Nanobody design against a bacterial dinitrogenase iron-molybdenum cofactor protein

A glutamine, whose amide can both donate and accept hydrogen bonds, sits among leucine, valine and isoleucine on a helix near the target's C-terminus. The target is a bacterial dinitrogenase iron-molybdenum cofactor protein, possibly a single domain of it, and the binder is a nanobody. Every structure and every effect on binding described here comes from computation, and none from experiment.

Target sequence: MKVAFAIEAGDGLNAQVCPNFGRAPRFLIVDSKDNSTEVLENKAAQEAHGAGTGAAAMISKHGVQAIVAGRFGPKAFDALSAAEIAMYEAPADQTVKTVLVQIQAGTLKKL

Starting nanobody: QVQLVESGGGLVQPGRSLRLSCAASGYTSKTFLNAWYRQAPGKQRELVASIFSDGSANYADSVKGRFTISRDNGKNTVYLQMNSLKPEDTAVYYCNVWVASYWGQGTQVTVSS

Computed backbone of the complex, before any changes:
């Protein structure tokens, strides 16, 4: 299972979750099958328009089943829903590590 | 193929200790997050403790101060030290690799007079 995190600062599991999905500078993809990680630069973050749908398209191409961010705009929500990607909202300023524990415990808000 | 084998369960009196082990095989890489869950009869499975590869650990409130999760990277083994056991700790204990479908068979822990 691959889970993507919209991230701002830091590397790997200590990176902070970005409040805005479409404008996040990077995504961290964590594969629970082998605990591998991959970092994607979000080229769509620089676009004047369509950052959320562009980010959703990019995430879809990487076979992601779930995405974590602080919030999702309405067009990103629609695109991710159409791709059957689960969306989780994380509280502001939390790290990937902290959010992973919340996912394990079943306490993270799923949209 | 990945296999997880739990061991160390048993019947003990309240106040006693047990140490559970989870041996893993078939991995292509080291795990960065391991966990112990438990399920009592008629209850939902609950997270008990988790540990990251850097040694940081998290615990359910019901077990803090009594249980300790640890790992031995050289043996691909994760442990759960359970002290001051109470009857409410009675459950089947399962180890798990984060969010993966890889679950062991479980080990029964029964705390009873």
């Amino acid at each position: 299972m691959k889970v993507a995190f919209a991230i701002e600062a830091g590397d790997g599991l200590n990176a902070q979750v970005c409040p805005n999905f479409g404008r996040a500078p990077r995504f961290l993809i964590v594969d629970s099958k082998d605990n591998s990680t991959e970092v994607l630069e979000n080229k769509a973050a620089q676009e004047a328009h369509g950052a959320g749908t562009g980010a959703a398209a990019m995430i879809s191409k990487h076979g992601v089943q779930a995405i974590v961010a602080g919030r999702f705009g309405p067009k990103a929500f629609d695109a991710l829903s159409a791709a059957e990607i689960a969306m989780y909202e994380a509280p502001a300023d939390q790290t990937v590590k902290t959010v992973l524990v919340q996912i394990q415990a079943g306490t993270l808000k799923k949209l | 193929q990945v296999q997880l084998v739990e061991s160390g369960g048993g019947l003990v009196q309240p106040g006693r200790s047990l140490r559970l082990s989870c041996a893993a095989s078939g991995y292509t890489s080291k795990t960065f997050l391991n966990a112990w869950y438990r399920q009592a009869p008629g209850k939902q499975r609950e997270l008990v403790a988790s540990i990251f590869s850097d040694g940081s650990a998290n615990y359910a409130d019901s077990v803090k101060g009594r249980f300790t999760i640890s790992r031995d990277n050289g043996k691909n083994t994760v442990y759960l030290q359970m002290n001051s056991l109470k009857p409410e700790d009675t459950a089947v204990y399962y180890c798990n690799v984060w969010v993966a479908s890889y679950w062991g068979q479980g080990t029964q822990v029964t705390v009873s007079s």

Numbering runs sequentially along each chain and follows no antibody scheme. All changes are in the binder, and target residues are labelled as such. Each trial is built on and compared with the reference, the best design so far. The first reference is the starting nanobody, which has no reliable placement on the target, so its residues have no assignable contacts.

Trial 1. The changes p.Thr28Ile + p.Thr31Gly + p.Phe52Asn + p.Tyr102Lys span all three CDRs and remove two aromatic rings. The variant is predicted to bind worse. It also lacks a reliable placement, so contacts cannot explain the result.

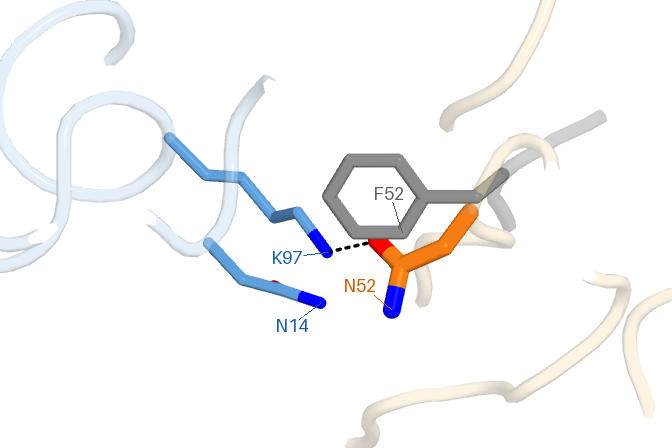
The p.Phe52Asn change with target Asn14 and Lys97, the old binder laid onto the new pose; the old side chain is gray, the new one orange and target residues blue. Dashes in these pictures mark polar contacts in a single prediction; the description keeps to bonds found in a majority of the models.

Trial 2. With p.Lys30Pro + p.Phe32Asp + p.Ser56Arg + p.Val97Ala, CDR1 takes a proline and an acid, CDR2 a positive charge and CDR3 a smaller side chain. Predicted binding is reduced, and the binder's position stays uncertain.

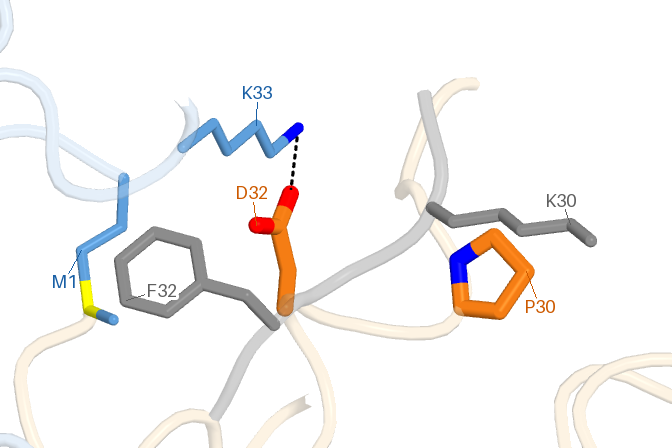
The p.Phe32Asp and p.Lys30Pro changes with target Met1 and Lys33, the old binder laid onto the new pose.

Trial 3. The set p.Ser29Thr + p.Leu33Met + p.Ser50Thr + p.Ser56Asp makes three conservative swaps and adds an acid to CDR2. Predicted binding is essentially unchanged, and the reference stays. This variant does settle on the target helix. Met33 lies against target Leu100 and Gln104, Thr50 grazes target Val101, and Asp56 forms a salt bridge with target Lys97, while Thr29 has no persistent partner. These contacts are chemically sensible, and it is unclear why they bring no gain.

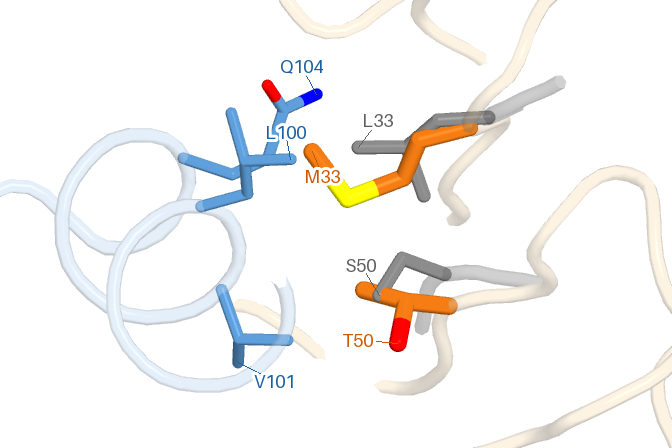
The p.Leu33Met and p.Ser50Thr changes with target Leu100, Val101 and Gln104.

Trial 4. In p.Leu33Arg + p.Ser56Thr + p.Tyr102Phe, the largest shift is from a hydrophobic to a charged side chain in CDR1. The design scores below the reference and has no dependable pose. Arginine may suit position 33 poorly, but its effect is not isolated.

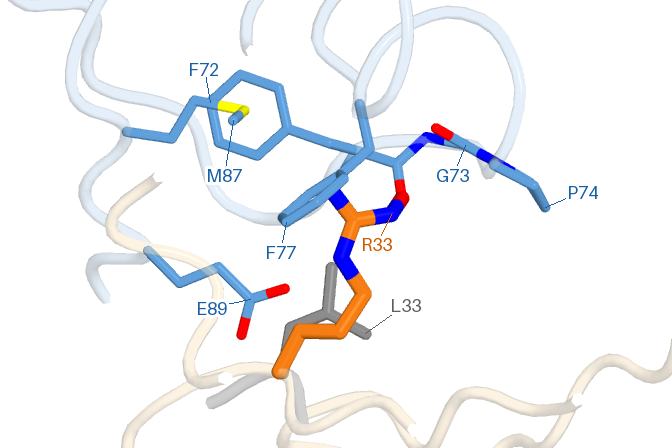
The p.Leu33Arg change with target Phe72, Pro74, Phe77 and Glu89, the old binder laid onto the new pose.

Trial 5. The combination p.Phe52Gly + p.Val99Ile + p.Tyr102Trp strips a ring from CDR2 and enlarges two CDR3 residues. It is computed to be unfavorable, and no trustworthy interface emerges to show why.

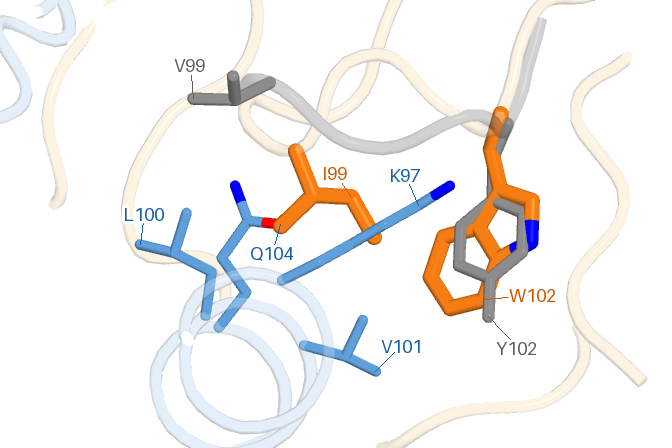
The p.Val99Ile and p.Tyr102Trp changes with target Lys97, Leu100, Val101 and Gln104, the old binder laid onto the new pose.

Trial 6. Here p.Lys30Tyr + p.Ser50Asp + p.Asn58Thr removes a positive charge from CDR1 and adds a negative one to CDR2. The result is predicted to bind worse, with its placement unresolved. Aspartate is costly to bury without a partner, though that is only a possible cause here.

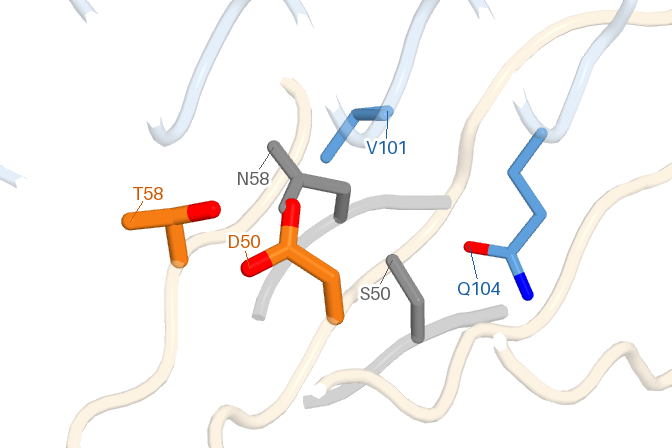
The p.Ser50Asp and p.Asn58Thr changes with target Val101 and Gln104.

Trial 7. The changes p.Lys30Asn + p.Asp54Asn + p.Trp98Tyr + p.Tyr102Pro neutralize two charges and reshape CDR3. This design scores below the reference, and its pose is too uncertain to interpret.

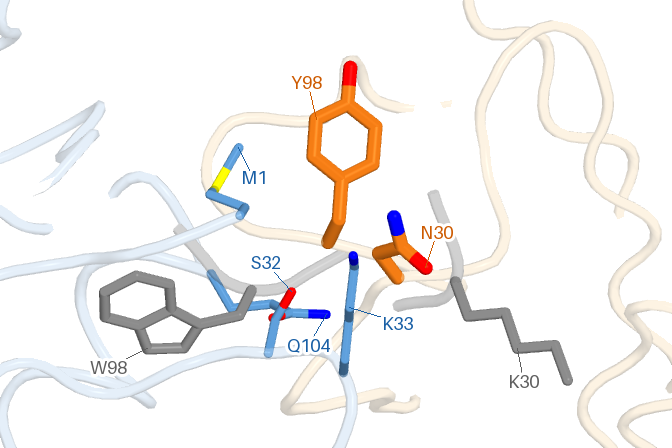
The p.Trp98Tyr and p.Lys30Asn changes with target Met1, Ser32, Lys33 and Gln104, the old binder laid onto the new pose.

Trial 8. With p.Phe32Leu + p.Leu33Ile + p.Phe52Ser + p.Tyr102Trp, CDR1 stays hydrophobic while position 52 becomes small and polar. Predicted binding is reduced, again without a settled pose. Each of the three Phe52 replacements so far belongs to a lower-scoring design, which hints that the ring is useful.

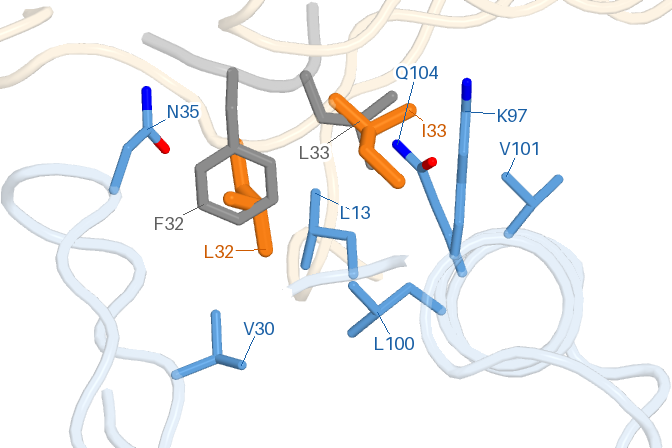
The p.Phe32Leu and p.Leu33Ile changes with target Leu13, Val30, Asn35, Leu100 and Gln104.

Trial 9. The set p.Phe32Tyr + p.Leu33Ser + p.Asp54Glu puts two hydroxyls into CDR1 and lengthens a CDR2 acid. It is computed to be unfavorable, and no contacts can be assigned. Lost hydrophobic surface at position 33 may contribute.

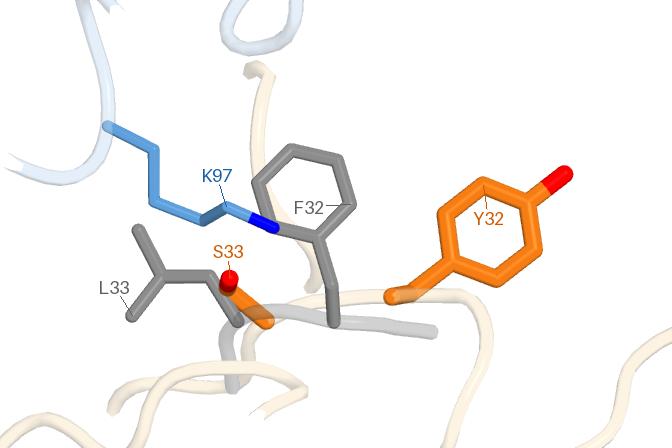
The p.Phe32Tyr and p.Leu33Ser changes with target Lys97, the old binder laid onto the new pose.

Trial 10. In p.Leu33Asn + p.Asp54Glu + p.Val99Ala, the longer acid returns alongside an amide at position 33 and a trimmed CDR3 residue. The variant scores below the reference and finds no stable placement. Arginine, serine and asparagine at position 33 all accompany declines, but so does isoleucine, so polarity cannot be the whole explanation.

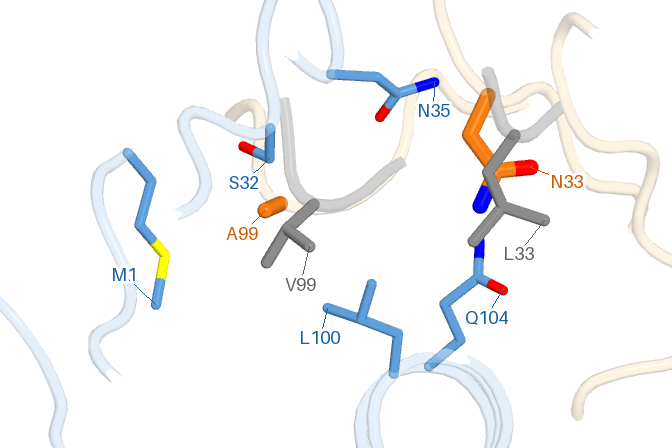
The p.Leu33Asn and p.Val99Ala changes with target Met1, Ser32, Asn35, Leu100 and Gln104.

Trial 11. The combination p.Thr28Met + p.Ala35Leu + p.Asp54Gln adds hydrophobic bulk to CDR1 and removes a CDR2 charge. The design is predicted to bind worse, with no reliable contacts to account for it.

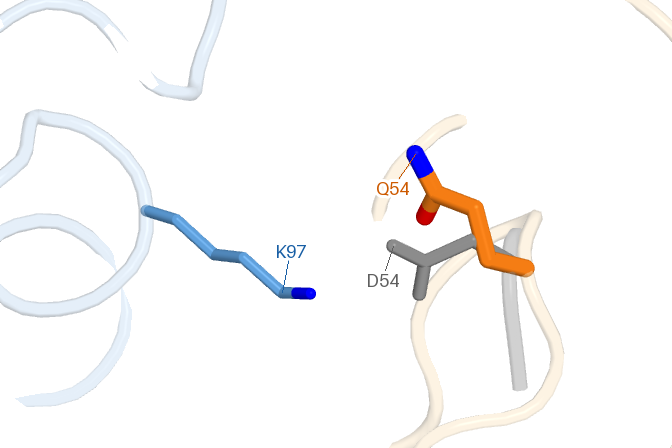
The p.Asp54Gln change with target Lys97.

Trial 12. Here p.Lys30Phe + p.Thr31Asp + p.Phe52Ala + p.Asp54Ser gives CDR1 a ring and an acid while CDR2 loses one of each. Predicted binding is reduced, and the pose remains doubtful. The result fits a preference for Phe52 and Asp54 without establishing it.

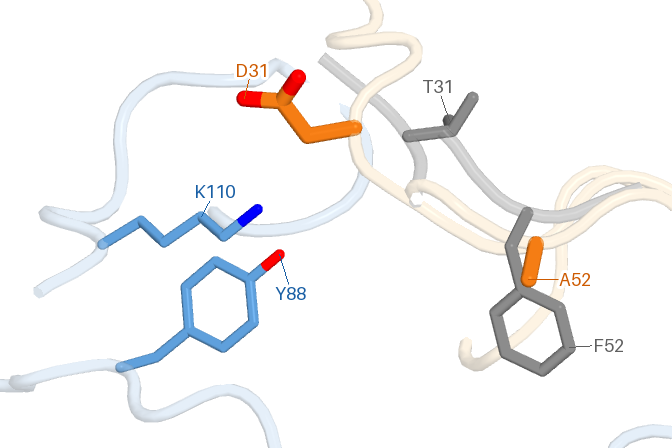
The p.Phe52Ala and p.Thr31Asp changes with target Tyr88 and Lys110, the old binder laid onto the new pose.

Trial 13. The changes p.Ser50Tyr + p.Trp98Ser + p.Val99Tyr place tyrosines in CDR2 and CDR3 and shrink position 98 sharply. Together they are computed to be unfavorable. The binder has no convincing placement, so the cause stays open.

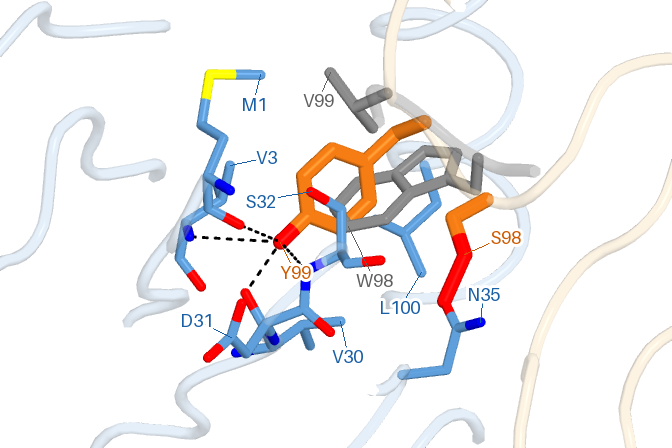
The p.Trp98Ser and p.Val99Tyr changes with target Met1, Val3, Val30, Ser32 and Leu100.

Trial 14. The changes p.Asn34Met + p.Trp98Leu + p.Val99Tyr place a methionine in CDR1 and a leucine and tyrosine in CDR3. The design is predicted to bind far better and becomes the reference. Tyr99 nestles among target Met1, Val3, Val30, Ser32, Leu100 and Ile103, and hydrogen bonds to the backbone of target Met1 and Val30. Leu98 rests on target Val30 and Ser32 and makes a backbone hydrogen bond to target Gln104. Met34 has no lasting target contact.

Tyrosine plausibly suits this spot because its ring covers nonpolar side chains while its hydroxyl can reach exposed backbone. Yet trial 13 also contains Tyr99, so any benefit appears to depend on what occupies positions 34, 50 or 98.

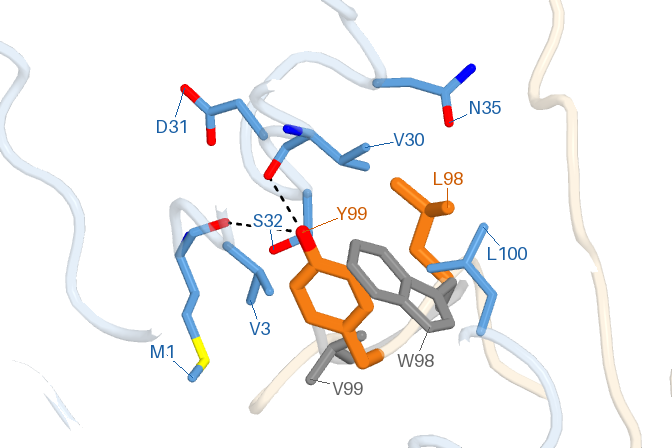
The p.Val99Tyr and p.Trp98Leu changes with target Met1, Val3, Val30, Ser32 and Leu100.

Trial 15. The set is p.Lys30Gly + p.Phe32Ile + p.Ser50Leu. In the reference, Lys30 makes a backbone hydrogen bond to target Asn35, Phe32 lies against target Leu13, Val30, Asn35 and Thr37, and Ser50 hydrogen bonds to target Gln104. The modelled interface improves, and all three changes are carried forward.

Gly30 only brushes target Asp34 and Asn35, while Ile32 now leans on target Asn35 and makes a backbone hydrogen bond to it. Leu50 covers target Val101 and Gln104. Elsewhere, framework Tyr37 and the backbone of Tyr99 gain hydrogen bonds to target Gln104. Leucine may shield the helix while other groups satisfy the glutamine, offsetting the lost Phe32 packing, although no single change can take the credit.

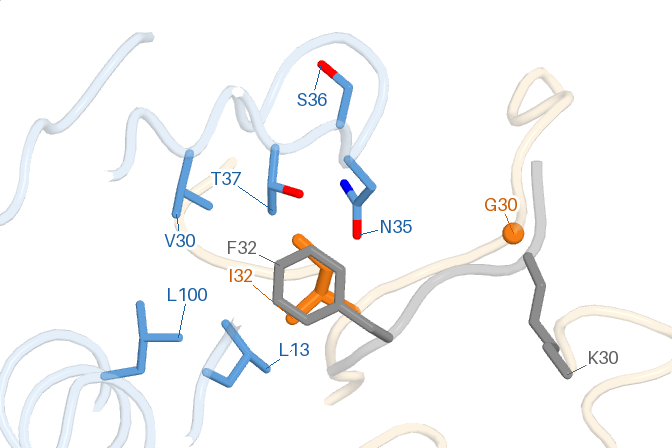
The p.Phe32Ile and p.Lys30Gly changes with target Leu13, Val30, Asn35 and Thr37.

Trial 16. The set is p.Tyr27Thr + p.Thr31Val + p.Leu50Phe. In the reference, Tyr27 rests on target Asn35, Thr31 grazes that same residue, and Leu50 covers target Val101 and Gln104. The modelled interface deteriorates sharply, and the reference stays. The binder no longer has a dependable pose. A ring at position 50 may crowd the helix, consistent with Tyr50 in trial 13, but the loss of Tyr27 packing could also be responsible.

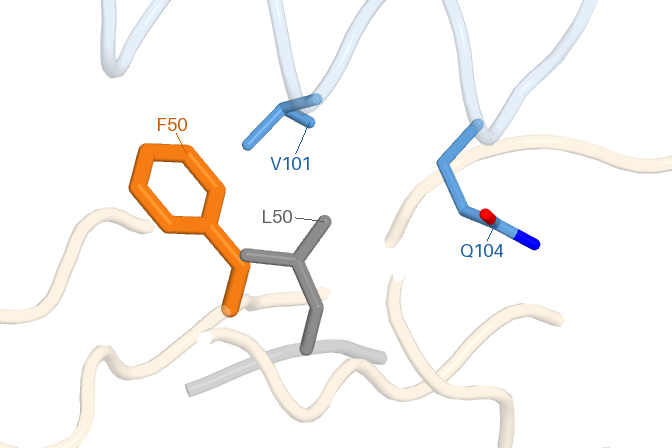
The p.Leu50Phe change with target Val101 and Gln104.

Trial 17. The set is p.Ser29Asn + p.Thr31Leu + p.Ser53Thr + p.Ala100Val. In the reference, Ser29, Thr31 and Ala100 lightly touch target Asp34, Asn35 and Ser32, respectively, and Ser53 has no regular partner. The variant scores above the reference and replaces it.

Asn29 hydrogen bonds to the backbone of target Asp34. Leu31 still only skims target Asn35, Thr53 remains without a partner, and Val100 brushes target Gln104. Val97 gains a backbone hydrogen bond to target Gln104. Packing is lost between Leu47 and target Gln104, Leu98 and target Asn35, and Tyr99 and target Leu100. The new hydrogen bonds may outweigh those losses, though the four changes cannot be separated.

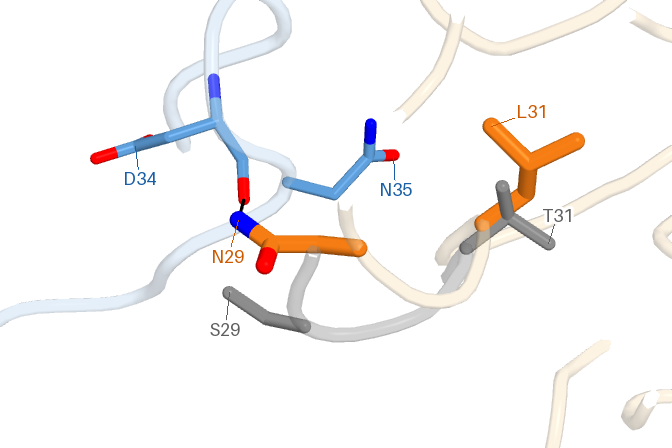
The p.Ser29Asn and p.Thr31Leu changes with target Asp34 and Asn35.

The best design overall is that of trial 17, which accumulates the changes of trials 14, 15 and 17. It is predicted to bind far better than the starting nanobody, and its interface is modelled with confidence.

Final nanobody: QVQLVESGGGLVQPGRSLRLSCAASGYTNGLILMAWYRQAPGKQRELVALIFTDGSANYADSVKGRFTISRDNGKNTVYLQMNSLKPEDTAVYYCNVLYVSYWGQGTQVTVSS

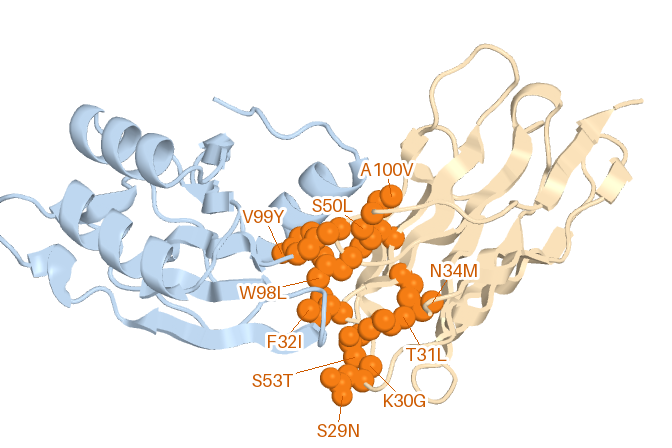
The whole final complex, with the target pale blue, the binder pale orange and side chains that differ from the start as orange spheres.

The predictions favor a binder that spans the target helix and the neighboring strands and loop. Target Gln104 is the hub, hydrogen bonded by Tyr37 and the backbones of Val97 and Tyr99, and flanked by Leu33 and Leu50. The patch around target Met1, Val3, Val30 and Ile103 suits a tyrosine at position 99, with Leu98 beside it on target Ser32.

Along the helix, the models favor mostly hydrophobic cover. Phe52 lies on target Leu13, Lys97, Leu100 and Val101, Leu50 and Asn58 on target Val101, and Leu47 on target Ala105. Target Lys97 also takes polar partners, with a salt bridge from Asp54 and a hydrogen bond from Ser56. The loop at target Asp34 and Asn35 pairs with an amide at position 29 and the backbone of Ile32.

The predictions lean against an aromatic or acidic residue at position 50, a polar one at position 33, and replacement of Phe52 or Asp54. These cautions are tentative, because every trial combines several changes and most start from a binder with no reliable pose.